A minibinder against an N-acetyltransferase domain

The target was an N-acetyltransferase domain-containing protein, possibly represented here by a single domain. Its site joined a helical face bearing an exposed tryptophan to a stretch of strands rich in charged side chains.

Target sequence: MSLQLLRASDLDLPYARDLTRKGMLRYYCDFDLLWQDEAFDQGWGWREQWRVMDDDRRVGFCSLSQDMRALYIRELHISEEFQGQGVGTWVLRELNTWAGQRRLPWMRLTVFKTNPARQLYLREGFREEGEEECFIRMQRNVR

Starting binder, 63 residues: MPKRVATVPALPPGDAPPEAVFATRDYVVEVLSVDDGFSARARLYRPDDPDDPVDVRVLDGAA

Co-folded model of the target and the binder:
């Protein structure tokens, strides 16, 4: 397995939208939230978008933003056929290195409280800092 | 105070005015204030019914 994060372009947008909808629509439905493809597309250019590659195969993507205090992981989605293979762990560790290089003290994310990915974040050193309705706010120290 | 939570795909970058607007065909989200890097307060309404807004808290994605 030879993983890389490569900068995404608008050509990756349909893939990212479809993957996010498929992975998250159940939570939107469970919590009475409205999913719209249009909303995903409108915000695409406002974030730092990266595709996850295993050699020449696109296996996922992540969506980032930052402020003066943290690198925010706004989206992190791995294609179903590549799940359970340590890809998410690898991405989180790579992003920790990037946050350190950018001199950011925290990594932060929000996760649906019923999403199994919550356990991945706990194992990778994130702590639960607050709960809000259907979401959990999580953060970890960089390095 | 608002009881609903909505997820938007992104909040506008930088220190934009709190009245930033995010619109689709089915709803408009007018951001009133950014609380922190996790969330903002906003007004949500249908484009064809702007006189019936709902106060919501919006989140900037979910991992």
């Amino acid at each position: 397995m030879s993983l890389q994060l490569l900068r995404a372009s608008d050509l990756d947008l349909p893939y990212a939208r479809d993957l996010t909808r498929k992975g998250m629509l159940r939570y939107y439905c469970d919590f009475d939230l409205l999913w719209q493809d249009e909303a995903f597309d409108q915000g695409w250019g406002w974030r730092e978008q990266w595709r996850v590659m295993d050699d020449d195969r696109r296996v996922g993507f992540c969506s980032l933003s930052q402020d003066m205090r943290a690198l925010y992981i706004r989206e992190l989605h791995i294609s179903e056929e590549f799940q359970g293979q340590g890809v998410g762990t690898w991405v989180l560790r790579e992003l920790n290195t990037w946050a350190g290089q950018r001199r950011l003290p925290w990594m932060r994310l929000t996760v649906f409280k019923t999403n199994p990915a919550r356990q991945l974040y706990l194992r990778e050193g994130f702590r639960e800092e607050g709960e809000e309705e259907c979401f959990i706010r999580m953060q970890r120290n960089v390095r | 105070m608002p009881k609903r939570v909505a997820t938007v795909p992104a909040l506008p970058p930088g220190d934009a005015p709190p009245e930033a607007v995010f619109a689709t065909r089915d709803y408009v989200v007018e951001v009133l204030s950014v609380d922190d890097g996790f969330s903002a307060r906003a007004r949500l309404y249908r484009p064809d019914d702007p006189d019936d807004p709902v106060d919501v808290r919006v989140l900037d994605g979910a991992a």

All structures and changes in binding described here were computed, and none was measured in the laboratory.

In the starting model, binder Ala10, Pro12, Pro13 and Phe22 gathered around target Trp46, while binder Asp36 and Asp60 paired with target arginines. Each candidate was made by editing the incumbent, the best design up to that point.

The first candidate changed aspartate 26 to glutamine, serine 39 to tyrosine, arginine 57 to tyrosine and alanine 63 to tryptophan. Asp26 had grazed target Leu34 and Gln36, Ser39 had hydrogen-bonded to target Arg137, Arg57 had paired with target Glu132, and Ala63 had nestled against target Leu109 and Tyr121. The set was expected to reduce affinity greatly. No reliable pose emerged, and although lost polar bonds or added bulk were plausible causes, no single edit could be blamed.

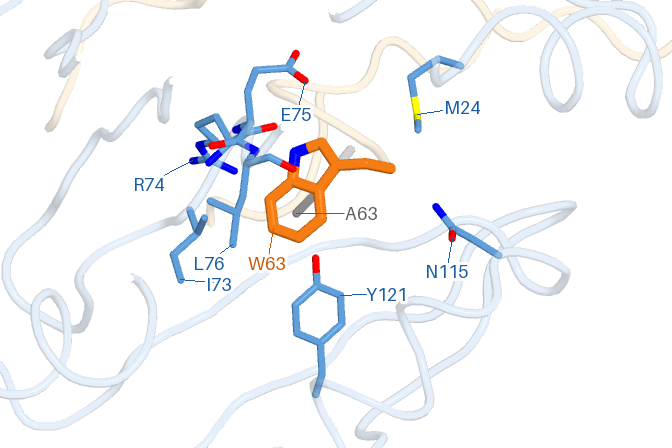
Binder alanine 63 (gray) to tryptophan (orange), with target residues in blue, including Ile73, Glu75 and Tyr121. Only one of the repeated predictions is pictured each time, with dashes for its possible hydrogen bonds; the text goes by what most predictions agree on, which may be fewer bonds.

The next edit was phenylalanine 22 to leucine, where the ring had rested on target Ala39, Gln42 and Trp46. A large reduction in affinity was predicted. The binder could no longer be placed with confidence, suggesting that this version depended on the ring's broad contact with the helix.

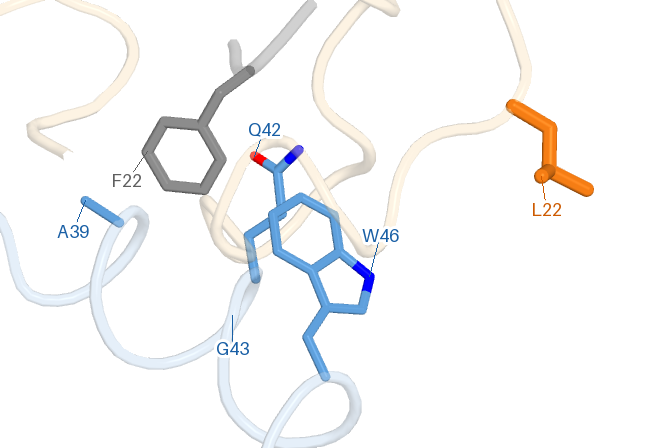
Phenylalanine 22 to leucine, overlaid on the earlier pose near target Ala39, Gln42 and Trp46.

Another candidate combined threonine 24 to tyrosine, aspartate 26 to tyrosine, arginine 57 to tryptophan and alanine 63 to methionine. Thr24 had hydrogen-bonded to target Gln36, which Asp26 brushed; Arg57 had formed a salt bridge with target Glu132, and Ala63 a backbone hydrogen bond with target Thr110. These edits were expected to reduce affinity sharply, and they left no dependable structure from which to separate their effects.

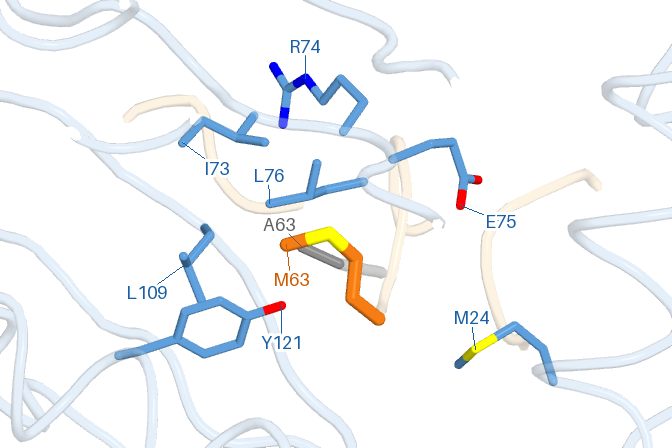
Alanine 63 to methionine, near target Ile73, Leu109 and Tyr121.

Glutamate 19 to glycine, phenylalanine 22 to leucine, alanine 23 to lysine and phenylalanine 38 to tyrosine were then made together. Glu19 had lacked a consistent partner, Phe22 had lain on the target helix, the Ala23 backbone had bonded to target Gln42, and Phe38 had touched target Arg108, Leu109 and Arg137. This candidate was expected to enhance affinity and became the incumbent. In a shifted pose, Tyr38 reached target Tyr72 and Thr110, binder Leu59 gained target Glu132 and Glu133, and Leu22 kept target Ala39 and Gln42 but not Trp46. The accompanying edits apparently made leucine tolerable, though none could be credited individually.

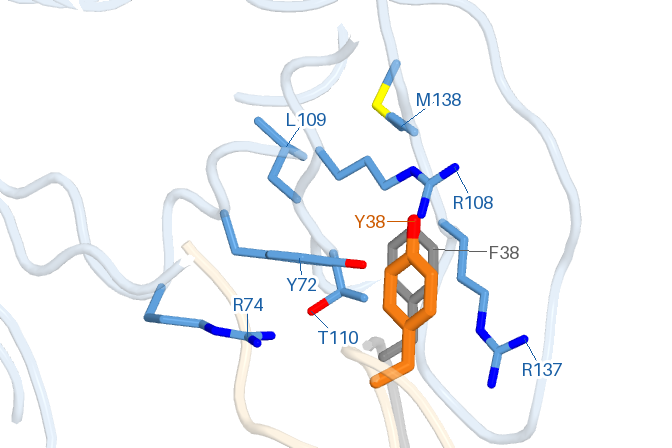
Phenylalanine 38 to tyrosine, among target Tyr72, Arg108, Thr110 and Arg137.

Threonine 24 to tyrosine was next tried alone. The threonine had hydrogen-bonded to target Gln36 and lain against Glu38 and Ala39. The edit was expected to reduce affinity. Tyrosine bonded instead to the backbone of target Leu34, probably a poor exchange for the close fit threonine had in this pose.

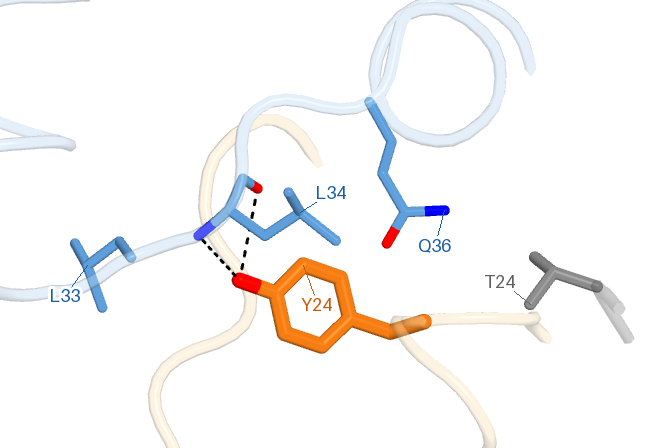
Threonine 24 to tyrosine, with the old binder overlaid on the new pose near target Leu33, Leu34 and Gln36.

Alanine 6 to valine altered a binder loop residue with no persistent target contact. Predicted affinity was essentially unchanged, and the incumbent stayed. Valine found no partner either, so its extra nonpolar surface presumably went unused.

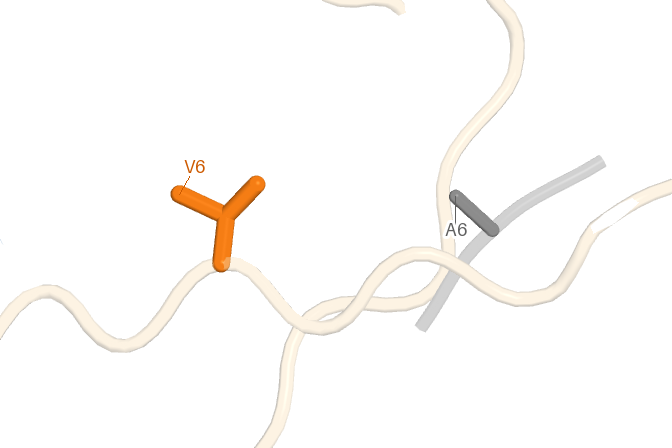
Alanine 6 to valine in overlaid binders, with no target residue near enough to draw.

Tyrosine 38 to phenylalanine removed the hydroxyl from a ring lying against target Tyr72, Arg108, Thr110 and Arg137. Affinity was expected to stay about level, and tyrosine was retained. Phenylalanine kept all those neighbours except Thr110, implying that the ring mattered more than its hydroxyl.

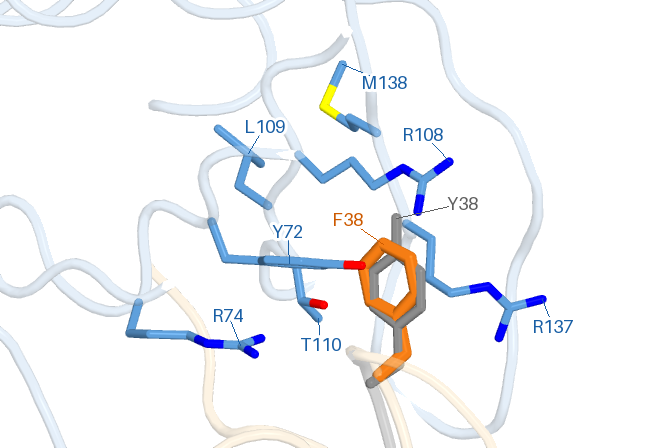
Tyrosine 38 to phenylalanine, beside target Tyr72, Arg108 and Arg137.

Proline 13 to alanine replaced a loop residue that had leaned on target Trp46. The edit was expected to enhance affinity and was carried forward. Ala13 made no lasting contact, but binder Pro12 now met target Gly43 and Trp46, and binder Asp15 reached target Arg47. Removing proline's backbone constraint may have let the loop settle more favourably. Elsewhere, binder Thr24 lost contact with target Glu38.

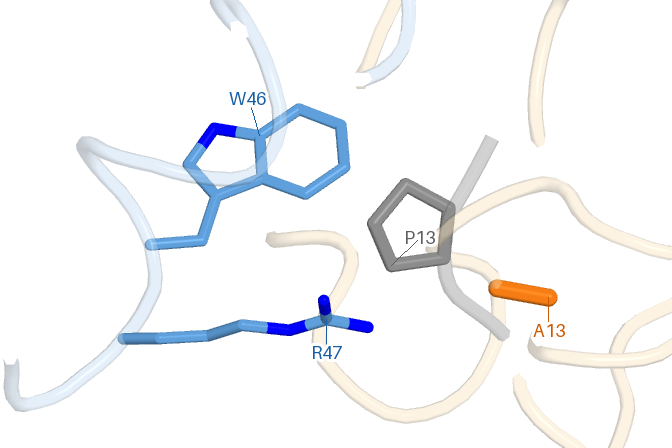
Proline 13 to alanine, near target Trp46 and Arg47.

In the binder's tail, alanine 62 to asparagine enlarged a residue tucked against target Thr110, Val111, Phe112 and Phe135. Reduced affinity was predicted. The asparagine lay elsewhere, hydrogen-bonding to target Tyr28, Glu75 and His77, and the binder's first strand changed partners. The new bonds seemingly did not repay the loss of a snug, largely nonpolar seat.

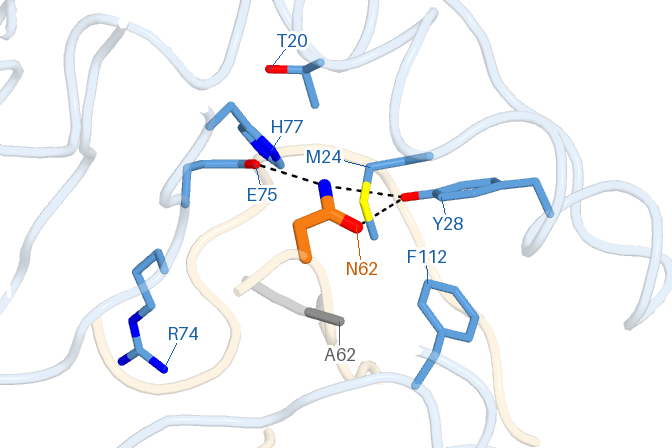
Alanine 62 to asparagine, with target Tyr28, Glu75, His77 and Phe112.

The following candidate carried proline 17 to arginine, leucine 22 to aspartate, aspartate 26 to asparagine and aspartate 60 to glutamine. Pro17 had touched target Trp46, Leu22 had touched target Gln42, Asp26 had no regular partner, and Asp60 had bridged target Arg47 and Arg74. Together the edits were expected to reduce affinity severely. The pose was uncertain, but placing charges on the helical face and neutralising an arginine partner could both have contributed.

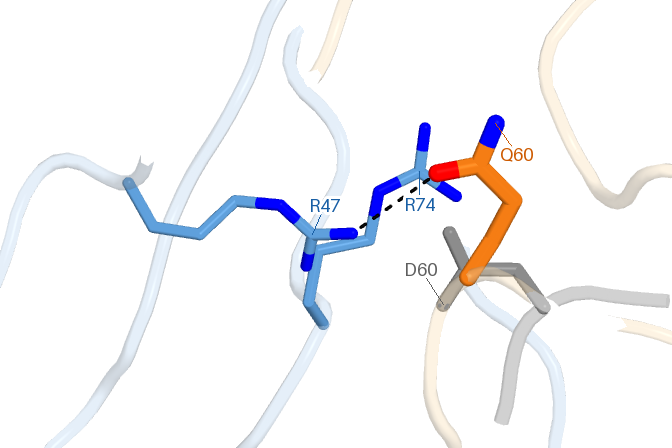
Aspartate 60 to glutamine, beside target Arg47 and Arg74.

Proline 9 to tyrosine came with lysine 23 to histidine, aspartate 26 to threonine and glycine 61 to serine. Pro9 had sat against target Leu33 and Phe135, the Lys23 backbone had bonded to target Gln42, Asp26 had been free, and Gly61 had skimmed target Thr110 and Phe135. The prediction was for greatly reduced affinity. Without a trustworthy pose, the cause remained unresolved.

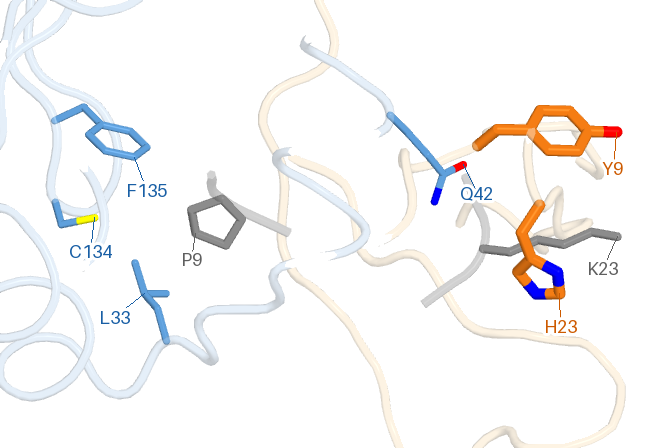
Proline 9 to tyrosine and lysine 23 to histidine, overlaid on the earlier pose near target Leu33, Gln42 and Phe135.

Aspartate 15 to tryptophan replaced a loop carboxylate that had paired with target Arg47 and Arg74 and hydrogen-bonded to target Ser65. This was expected to reduce affinity. The indole merely rested on Ser65, and its bulk probably could not substitute for charge pairing.

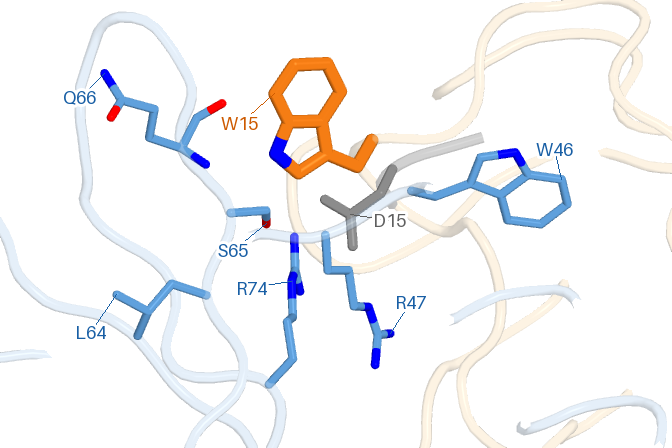
Aspartate 15 to tryptophan, near target Arg47, Ser65 and Arg74.

Leucine 11 to tyrosine, alanine 16 to leucine, leucine 22 to isoleucine and threonine 24 to isoleucine formed the next candidate. The old residues had touched target Ala39 (faintly), Trp46, Gln42 and Gln36, respectively. Affinity was expected to fall steeply. Leu16 and Ile22 kept their partners and Ile24 added target Glu38 and Ala39, but binder Pro12 left target Trp46 and binder Asp15 no longer lay against target Arg47. The added bulk may have disturbed that loop.

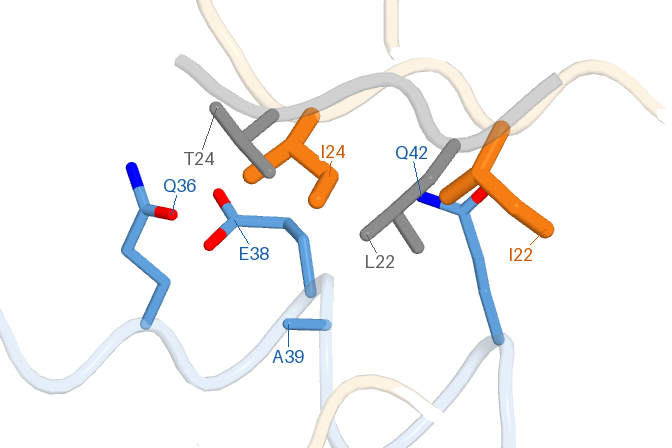
Threonine 24 to isoleucine and leucine 22 to isoleucine, with target Gln36, Glu38, Ala39 and Gln42.

Valine 21 to asparagine affected a residue in the binder's second strand that had only brushed target Gln42. It was expected to reduce affinity greatly, and no convincing pose was found. So slight a contact did not explain the result; valine favours strands more than asparagine does and may have supported the binder's fold.

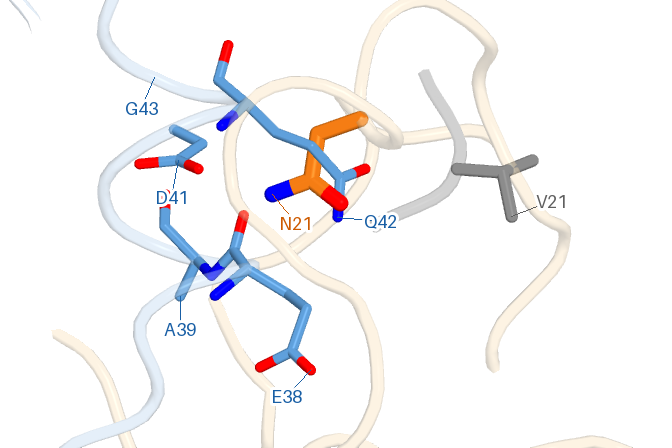
Valine 21 to asparagine, overlaid on the earlier pose near target Asp41 and Gln42.

Leucine 22 to tryptophan enlarged the adjacent residue, then touching only target Gln42. The expected effect was to reduce affinity. Tryptophan reached target Trp46 as well, but binder Pro9 and Ala10 lost target Phe135 and Tyr28, respectively. Accommodating the larger ring perhaps cost more than it gained.

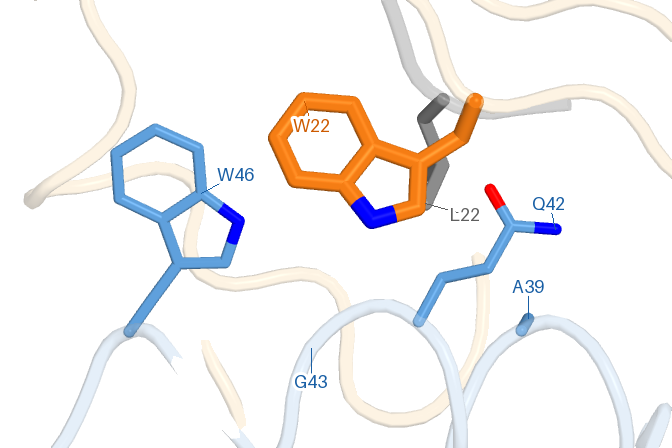
Leucine 22 to tryptophan, near target Gln42 and Trp46.

Threonine 24 to tyrosine was tried on this incumbent too, where threonine simply lay against target Gln36. The edit was expected to enhance affinity, and it was kept. Tyr24 itself scarcely met Gln36, while the backbone of binder Lys23 switched its hydrogen bond from target Gln42 to Gln36. Only proline 13 to alanine distinguished this background from the one in which the same single edit had lost. Threonine had since shed its hydrogen bond and part of its packing, so replacing it probably cost less, although the source of the gain was unclear.

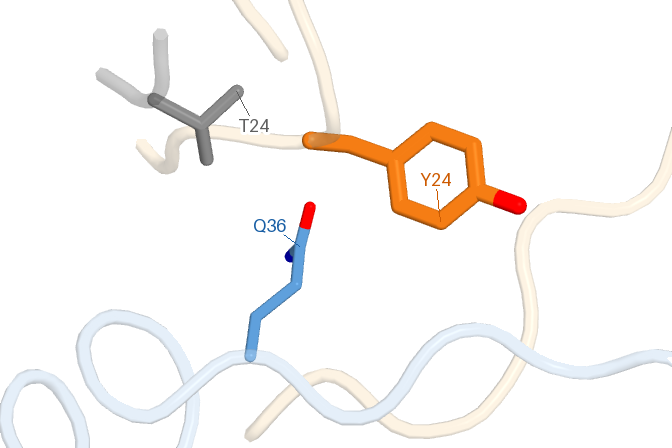
Threonine 24 to tyrosine, with the old binder overlaid on the new pose beside target Gln36.

Aspartate 15 to leucine exchanged the side chain that formed a salt bridge with target Arg47 and a hydrogen bond with target Ser65. A large reduction in affinity was expected. Leucine held Arg47 only through a backbone hydrogen bond, and binder Pro12 lost target Gly43 and Trp46. As with tryptophan, the result suggested that the carboxylate anchored this loop.

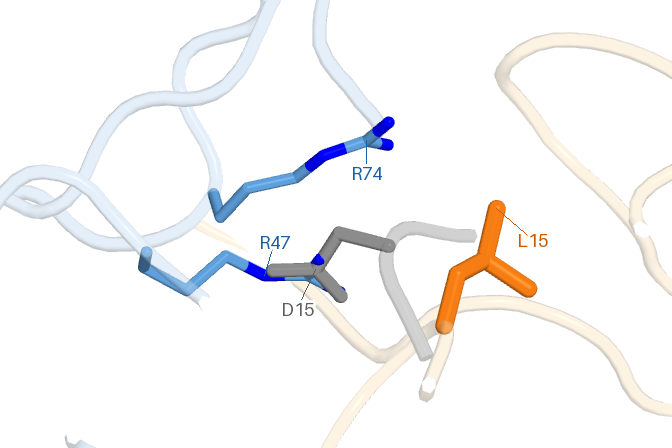
Aspartate 15 to leucine, with the old binder overlaid on the new pose near target Arg47 and Arg74.

The best design overall carried proline 13 to alanine, glutamate 19 to glycine, phenylalanine 22 to leucine, alanine 23 to lysine, threonine 24 to tyrosine and phenylalanine 38 to tyrosine. Its interface was modelled with confidence, and the edits together were expected to enhance affinity greatly over the start.

Final binder: MPKRVATVPALPAGDAPPGAVLKYRDYVVEVLSVDDGYSARARLYRPDDPDDPVDVRVLDGAA

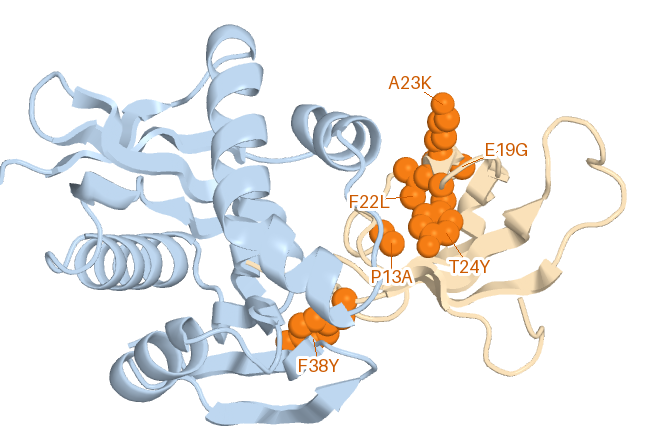
The final complex, with the target pale blue, the binder pale orange and side chains that differ from the start as orange spheres.

The predictions favoured a binder that surrounded target Trp46 with compact nonpolar side chains, here Pro12, Ala16, Pro17, Ala20 and Leu22, with alanine preferred to proline at binder position 13. They also favoured carboxylates facing the target's arginines. Single edits supported this for binder Asp15, while the case for Asp36 and Asp60 rested mainly on modelled salt bridges. Along the target's strands, either phenylalanine or tyrosine served at binder position 38, and the tail fitted through Leu59 and the small Ala62 and Ala63.

The predictions argued against hydrophobic replacements for binder Asp15, asparagine at positions 21 or 62, and tryptophan at 22. Leucine at 22 and tyrosine at 24 each lost in one background yet belonged to the best design, so their predicted value depended on the rest of the binder.